Nanobody design against a RES family NAD+ phosphorylase

The target is a RES family NAD+ phosphorylase from Ilumatobacter sp., possibly a single domain of it: MPDAPCGRDDCPIVRPGRIDKRTLHTHTLPAGTEWYRVARTEHGSTPFAPPEVGNGRFSPLHGRGHCYLAAQRSASLLESALHEAAGPNPRIYAAQLGAFFLYRLRLTDDVRLLDLRDDALGALRIHRGQLTGADALHYPCTRSVAEQLAGAKRSHGFVWTSRQGHLHAERNPDGLASEVLHHQQLDVAVVYSPDAGDSIAVVDDQPLVEGTAPIRFVVELANLLRIAIL

The starting nanobody, numbered sequentially like the target, is: EVQLVESGGGLVQAGGSLRLSCAASGFTVSSAVSTWYRQAPGKEREWVAAIVKDGKKTYADSVKGRFTISRDNSKNTVYLQMNSLKPEDTAVYYCNVVFRRGGEPYDYYWGQGTQVTVSS

All structures and effects here are computed rather than measured, each effect coming from a comparison of predicted interfaces.

The first trial puts tryptophan in place of the binder's Lys56, a CDR2 residue that forms a salt bridge with target Asp110. In this variant, the predicted bond with the target is far weaker than in the starting design, which remains the template. No reliable pose emerges, probably because a bulky neutral ring cannot replace the charge pair.

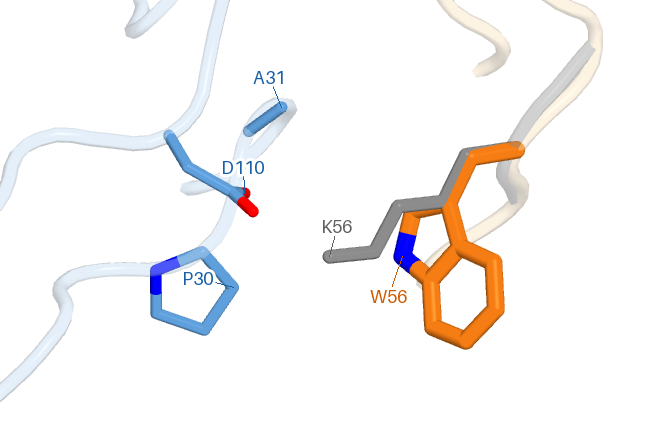
Tryptophan in place of Lys56, laid onto the template's pose near target Pro30, Ala31 and Asp110, with the old side chain gray, the new one orange and target residues blue. These views use one predicted model apiece and draw its polar contacts as dashes; only those that persist from model to model count as bonds in the text.

The second trial puts serine in place of Thr28 in CDR1 and threonine in place of Tyr108 in CDR3. Thr28 has no lasting contact, while Tyr108 lies against target Val202, Val203 and Asp204 and hydrogen-bonds to Asp205. The pair likely favors complex formation, and it becomes the template. Ser28 stays off the target, the binder's Thr108 touches just Val203, and its Pro105 leaves target Ser45. These reduced contacts do not explain the gain.

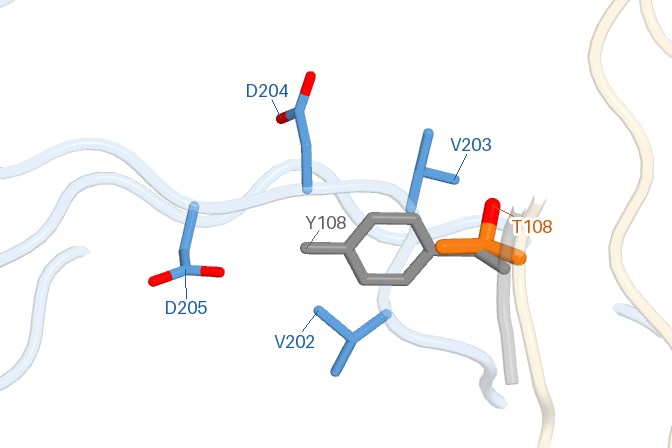
Threonine in place of Tyr108, beside target Val202, Val203, Asp204 and Asp205.

The third trial puts glutamine in place of Val98 and asparagine in place of Tyr106, both in CDR3. Val98 touches target Ala201. Tyr106 rests against target Thr108, Asp198, Ile200 and Ala201, hydrogen-bonding to that threonine and the Asp198 backbone. If you make both mutations, predicted binding goes down sharply. The variant cannot be placed with confidence, perhaps because polar amides suit this partly nonpolar patch poorly.

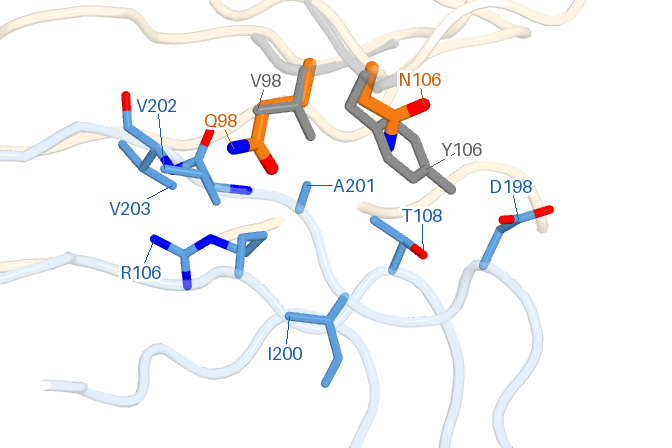
Glutamine in place of Val98 and asparagine in place of Tyr106, laid onto the template's pose near target Thr108, Asp198 and Ala201.

The fourth trial puts tyrosine in place of Val52 and leucine in place of Thr58, both in CDR2. Val52 touches target Ala31, and Thr58 hydrogen-bonds to the backbone of target Gly32. The variant's modelled grip on the target loosens greatly, and its pose is uncertain. Crowding by the ring or loss of the threonine hydroxyl could be responsible.

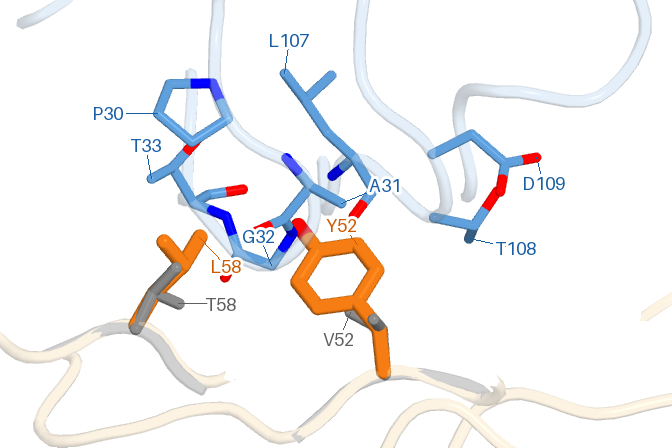
Tyrosine in place of Val52 and leucine in place of Thr58, laid onto the template's pose near target Pro30, Ala31 and Gly32.

The fifth trial puts isoleucine in place of Val33 in CDR1 and histidine in place of Arg100 in CDR3. Val33 sits against target Arg106 and Thr108, and Arg100 forms a salt bridge with target Asp198. With these mutations, predicted binding comes out far weaker than for the template. There is no dependable pose. The shorter, mostly neutral histidine probably gives up the bridge, though isoleucine's extra bulk may also matter.

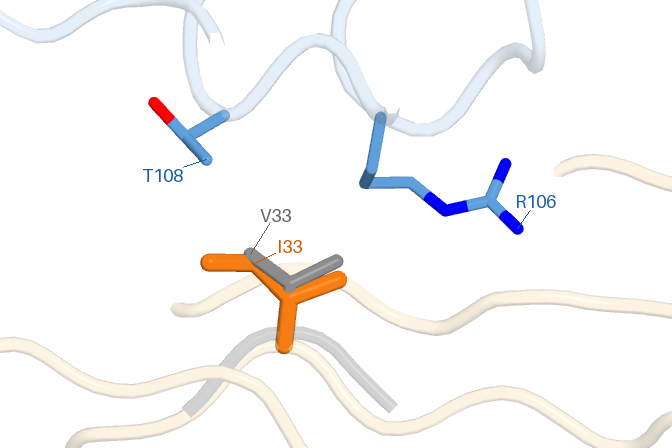
Isoleucine in place of Val33, beside target Arg106 and Thr108.

The sixth trial puts threonine in place of Val52 and tyrosine in place of Val98. These valines touch target Ala31 and Ala201, respectively. The variant's computed interaction loses much strength against the template, leaving no trustworthy contacts to read. Both sites may prefer small nonpolar side chains, but neither mutation is tested alone.

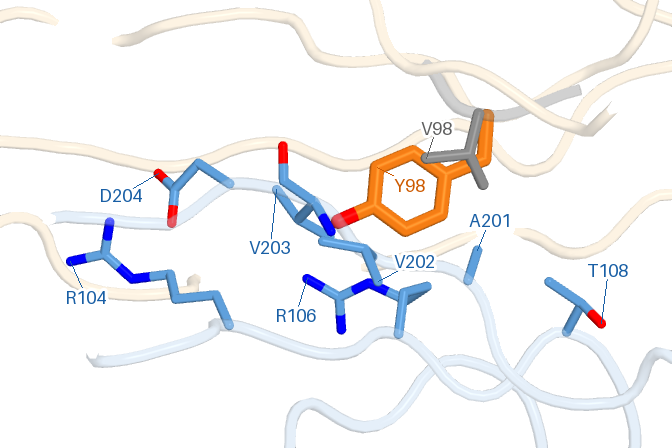
Tyrosine in place of Val98, laid onto the template's pose near target Arg106, Ala201 and Val203.

The seventh trial puts alanine in place of Thr58 and leucine in place of Asn96. Thr58 hydrogen-bonds to the target backbone at Gly32, while Asn96, in CDR3, only grazes target Val203. In this variant, the predicted bond with the target is far weaker than in the template, and the pose is unresolved. Like leucine earlier, alanine at 58 lacks a hydroxyl, a plausible cost that cannot be separated from the change at 96.

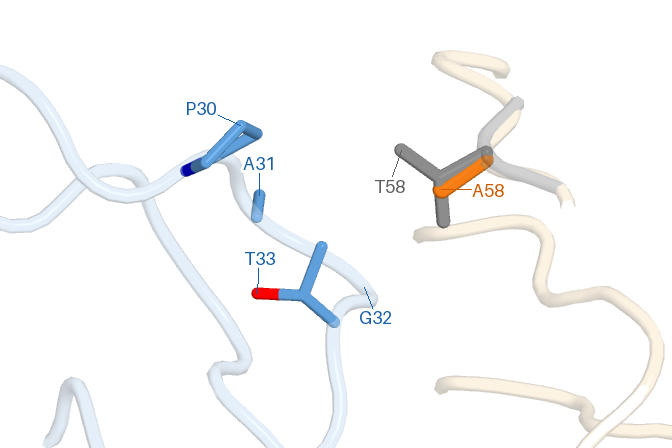
Alanine in place of Thr58, laid onto the template's pose near target Pro30 through Thr33.

The eighth trial puts glycine in place of Glu104 and glutamate in place of Asp107, CDR3 residues with no persistent target contact. The pair likely favors complex formation, and both mutations join the template. Neither new residue holds a contact either, so contacts do not account for the result. A change in loop flexibility or charge is one possibility.

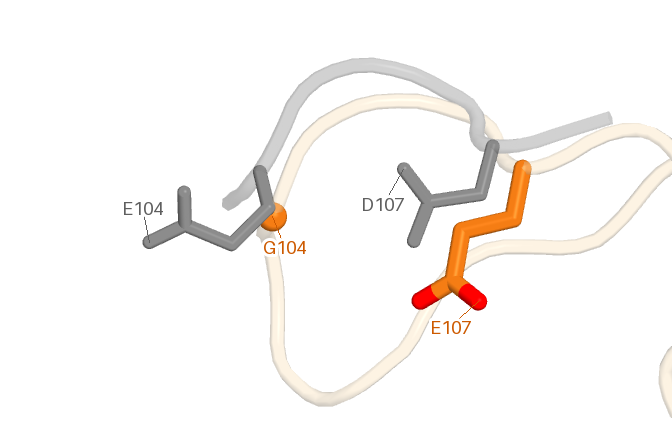
Glycine in place of Glu104 and glutamate in place of Asp107, with no target residue near enough to draw.

The ninth trial puts isoleucine in place of Tyr106, which lies against target Thr108, Asp198 and Ala201 and hydrogen-bonds to the threonine and the aspartate's backbone. If you make this mutation, expected binding goes down steeply. No convincing pose remains. Greasy bulk seems insufficient here: isoleucine, like asparagine before it, lacks the flat ring and far-reaching hydroxyl.

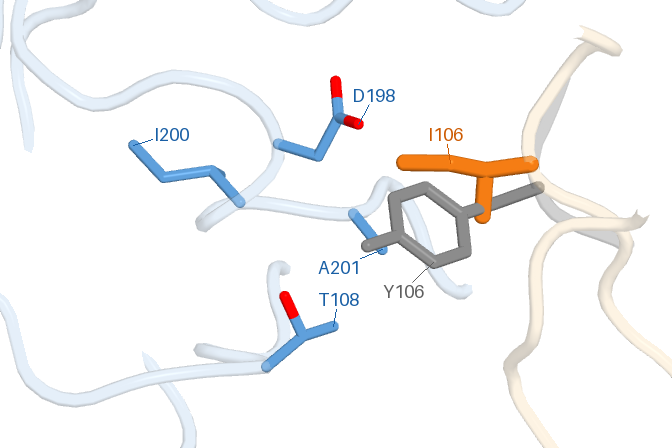
Isoleucine in place of Tyr106, beside target Thr108, Asp198, Ile200 and Ala201.

The tenth trial puts isoleucine in place of Lys56 and tyrosine in place of Asn96. Lys56 pairs with target Asp110, and Asn96 brushes target Arg106 and Val203. The variant's predicted grip loosens greatly, with no settled placement on the target. The lost positive charge may again be the cause, and a ring at 96 could add crowding.

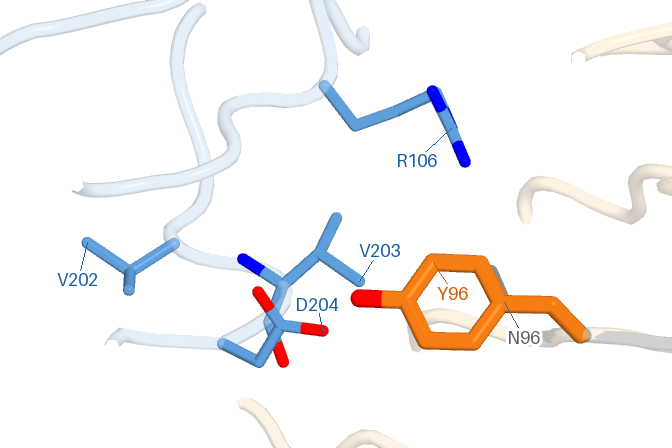
Tyrosine in place of Asn96, laid onto the template's pose near target Arg106 and Val203.

The eleventh trial puts glutamate in place of the binder's Thr108, which in the current template touches target Val203 and hydrogen-bonds to the Val202 backbone. With this mutation, computed binding comes out stronger than for the template, and the variant takes over that role. Glu108 keeps the Val203 contact and forms salt bridges with target Arg104 and Arg106, the probable source of the gain.

Elsewhere in this variant, binder Lys56 gains a bridge to target Asp109, binder Thr58 meets target Pro30, and binder Asp54 comes near the like charge of Asp109. The binder's Val33, Tyr37 and Trp47 lose their packing against target Arg106, Arg104 and Glu34, respectively.

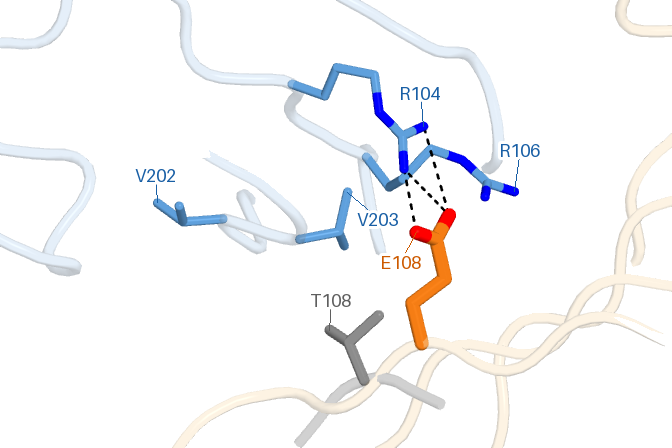
Glutamate in place of binder Thr108, beside target Arg104, Arg106, Val202 and Val203.

The twelfth trial puts aspartate in place of Glu108, the partner of target Arg104, Arg106 and Val203. The variant's modelled interaction loses strength against the template. Asp108 keeps the same salt bridges and packing, but binder Thr35 no longer rests against target Arg106. The shorter side chain may reach the arginines only with poorer geometry.

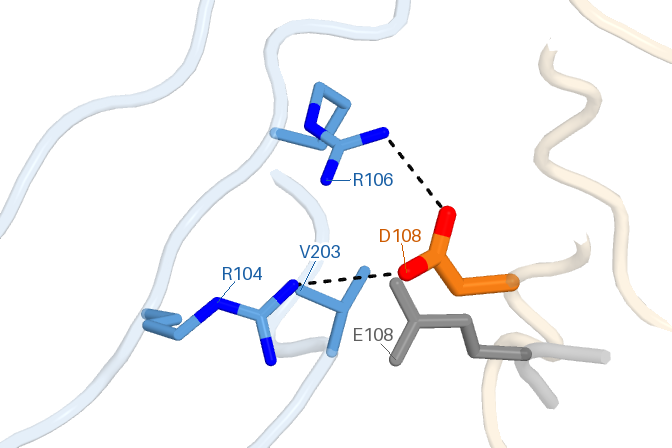
Aspartate in place of Glu108, beside target Arg104, Arg106 and Val203.

The thirteenth trial puts tryptophan in place of Lys56, which now bridges to both Asp109 and Asp110 of the target. In this variant, the predicted bond is far weaker than in the template. As in the first trial, no credible pose appears, suggesting that this acidic loop wants a slender, positive partner.

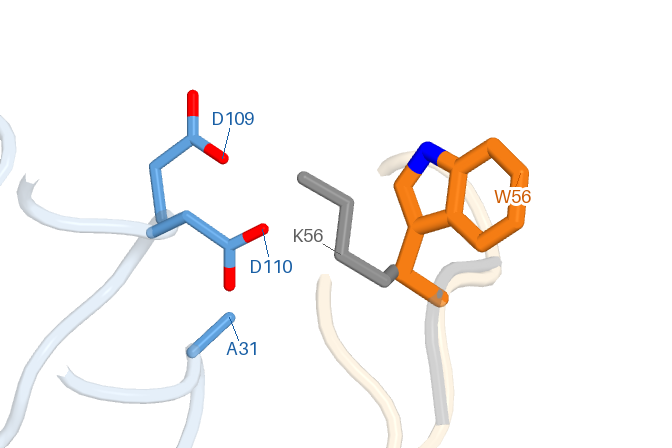
Tryptophan in place of Lys56, laid onto the template's pose near target Ala31, Asp109 and Asp110.

The fourteenth trial puts glutamine in place of Thr35 and tyrosine in place of Val52. Thr35, in CDR1, touches and hydrogen-bonds to target Arg106, and Val52 meets target Ala31. The pair likely disfavors complex formation by a wide margin. The pose is unreliable, and either larger side chain might overfill its site.

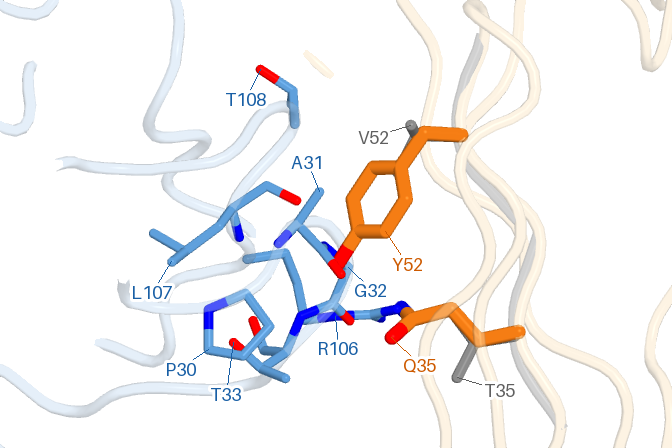
Glutamine in place of Thr35 and tyrosine in place of Val52, laid onto the template's pose near target Ala31 and Arg106.

The fifteenth trial puts glutamate in place of Arg100, the salt-bridge partner of target Asp198. If you make this mutation, predicted binding goes far down. The binder adopts a different pose, in which Glu100 only skims target Thr41. Reversing the charge probably turns attraction to Asp198 into repulsion.

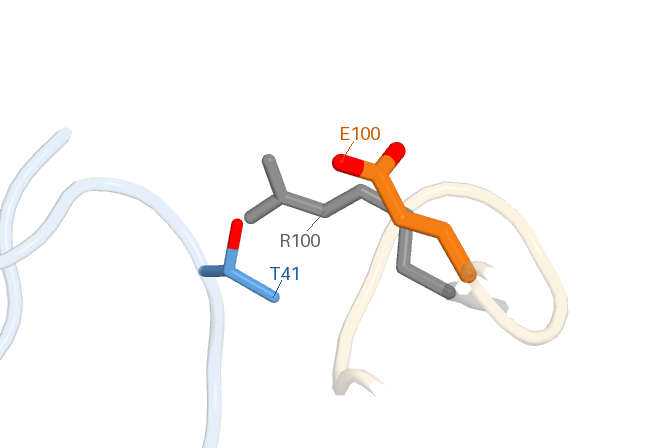
Glutamate in place of Arg100 near target Thr41, with the template laid onto the variant's pose.

The best design comes from the eleventh trial and carries Ser28, Gly104, Glu107 and Glu108. It has a confidently modelled interface and is predicted to bind far better than the starting nanobody: EVQLVESGGGLVQAGGSLRLSCAASGFSVSSAVSTWYRQAPGKEREWVAAIVKDGKKTYADSVKGRFTISRDNSKNTVYLQMNSLKPEDTAVYYCNVVFRRGGGPYEEYWGQGTQVTVSS

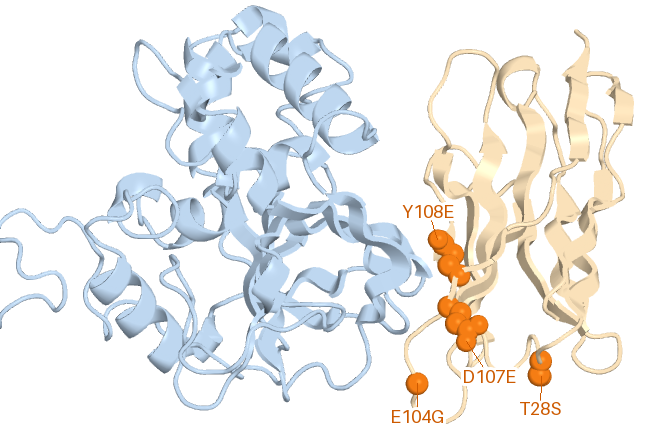
The whole final complex, with the target pale blue, the binder pale orange and side chains that differ from the start as orange spheres.

The predictions favor a binder that matches the target's charges: lysine at 56 for target Asp109 and Asp110, arginine at 100 for target Asp198, and glutamate rather than the shorter aspartate at 108 for target Arg104 and Arg106. They also favor tyrosine at binder position 106, where it supplies both packing and hydrogen bonding. On the weaker evidence of paired mutations, they favor keeping the binder's compact nonpolar Val33, Val52 and Val98 and its small hydrogen-bonding Thr35, Thr58 and Asn96. They argue against removing the positive charge at 56 or 100, giving up the tyrosine at 106, or putting bulky side chains into those compact sites.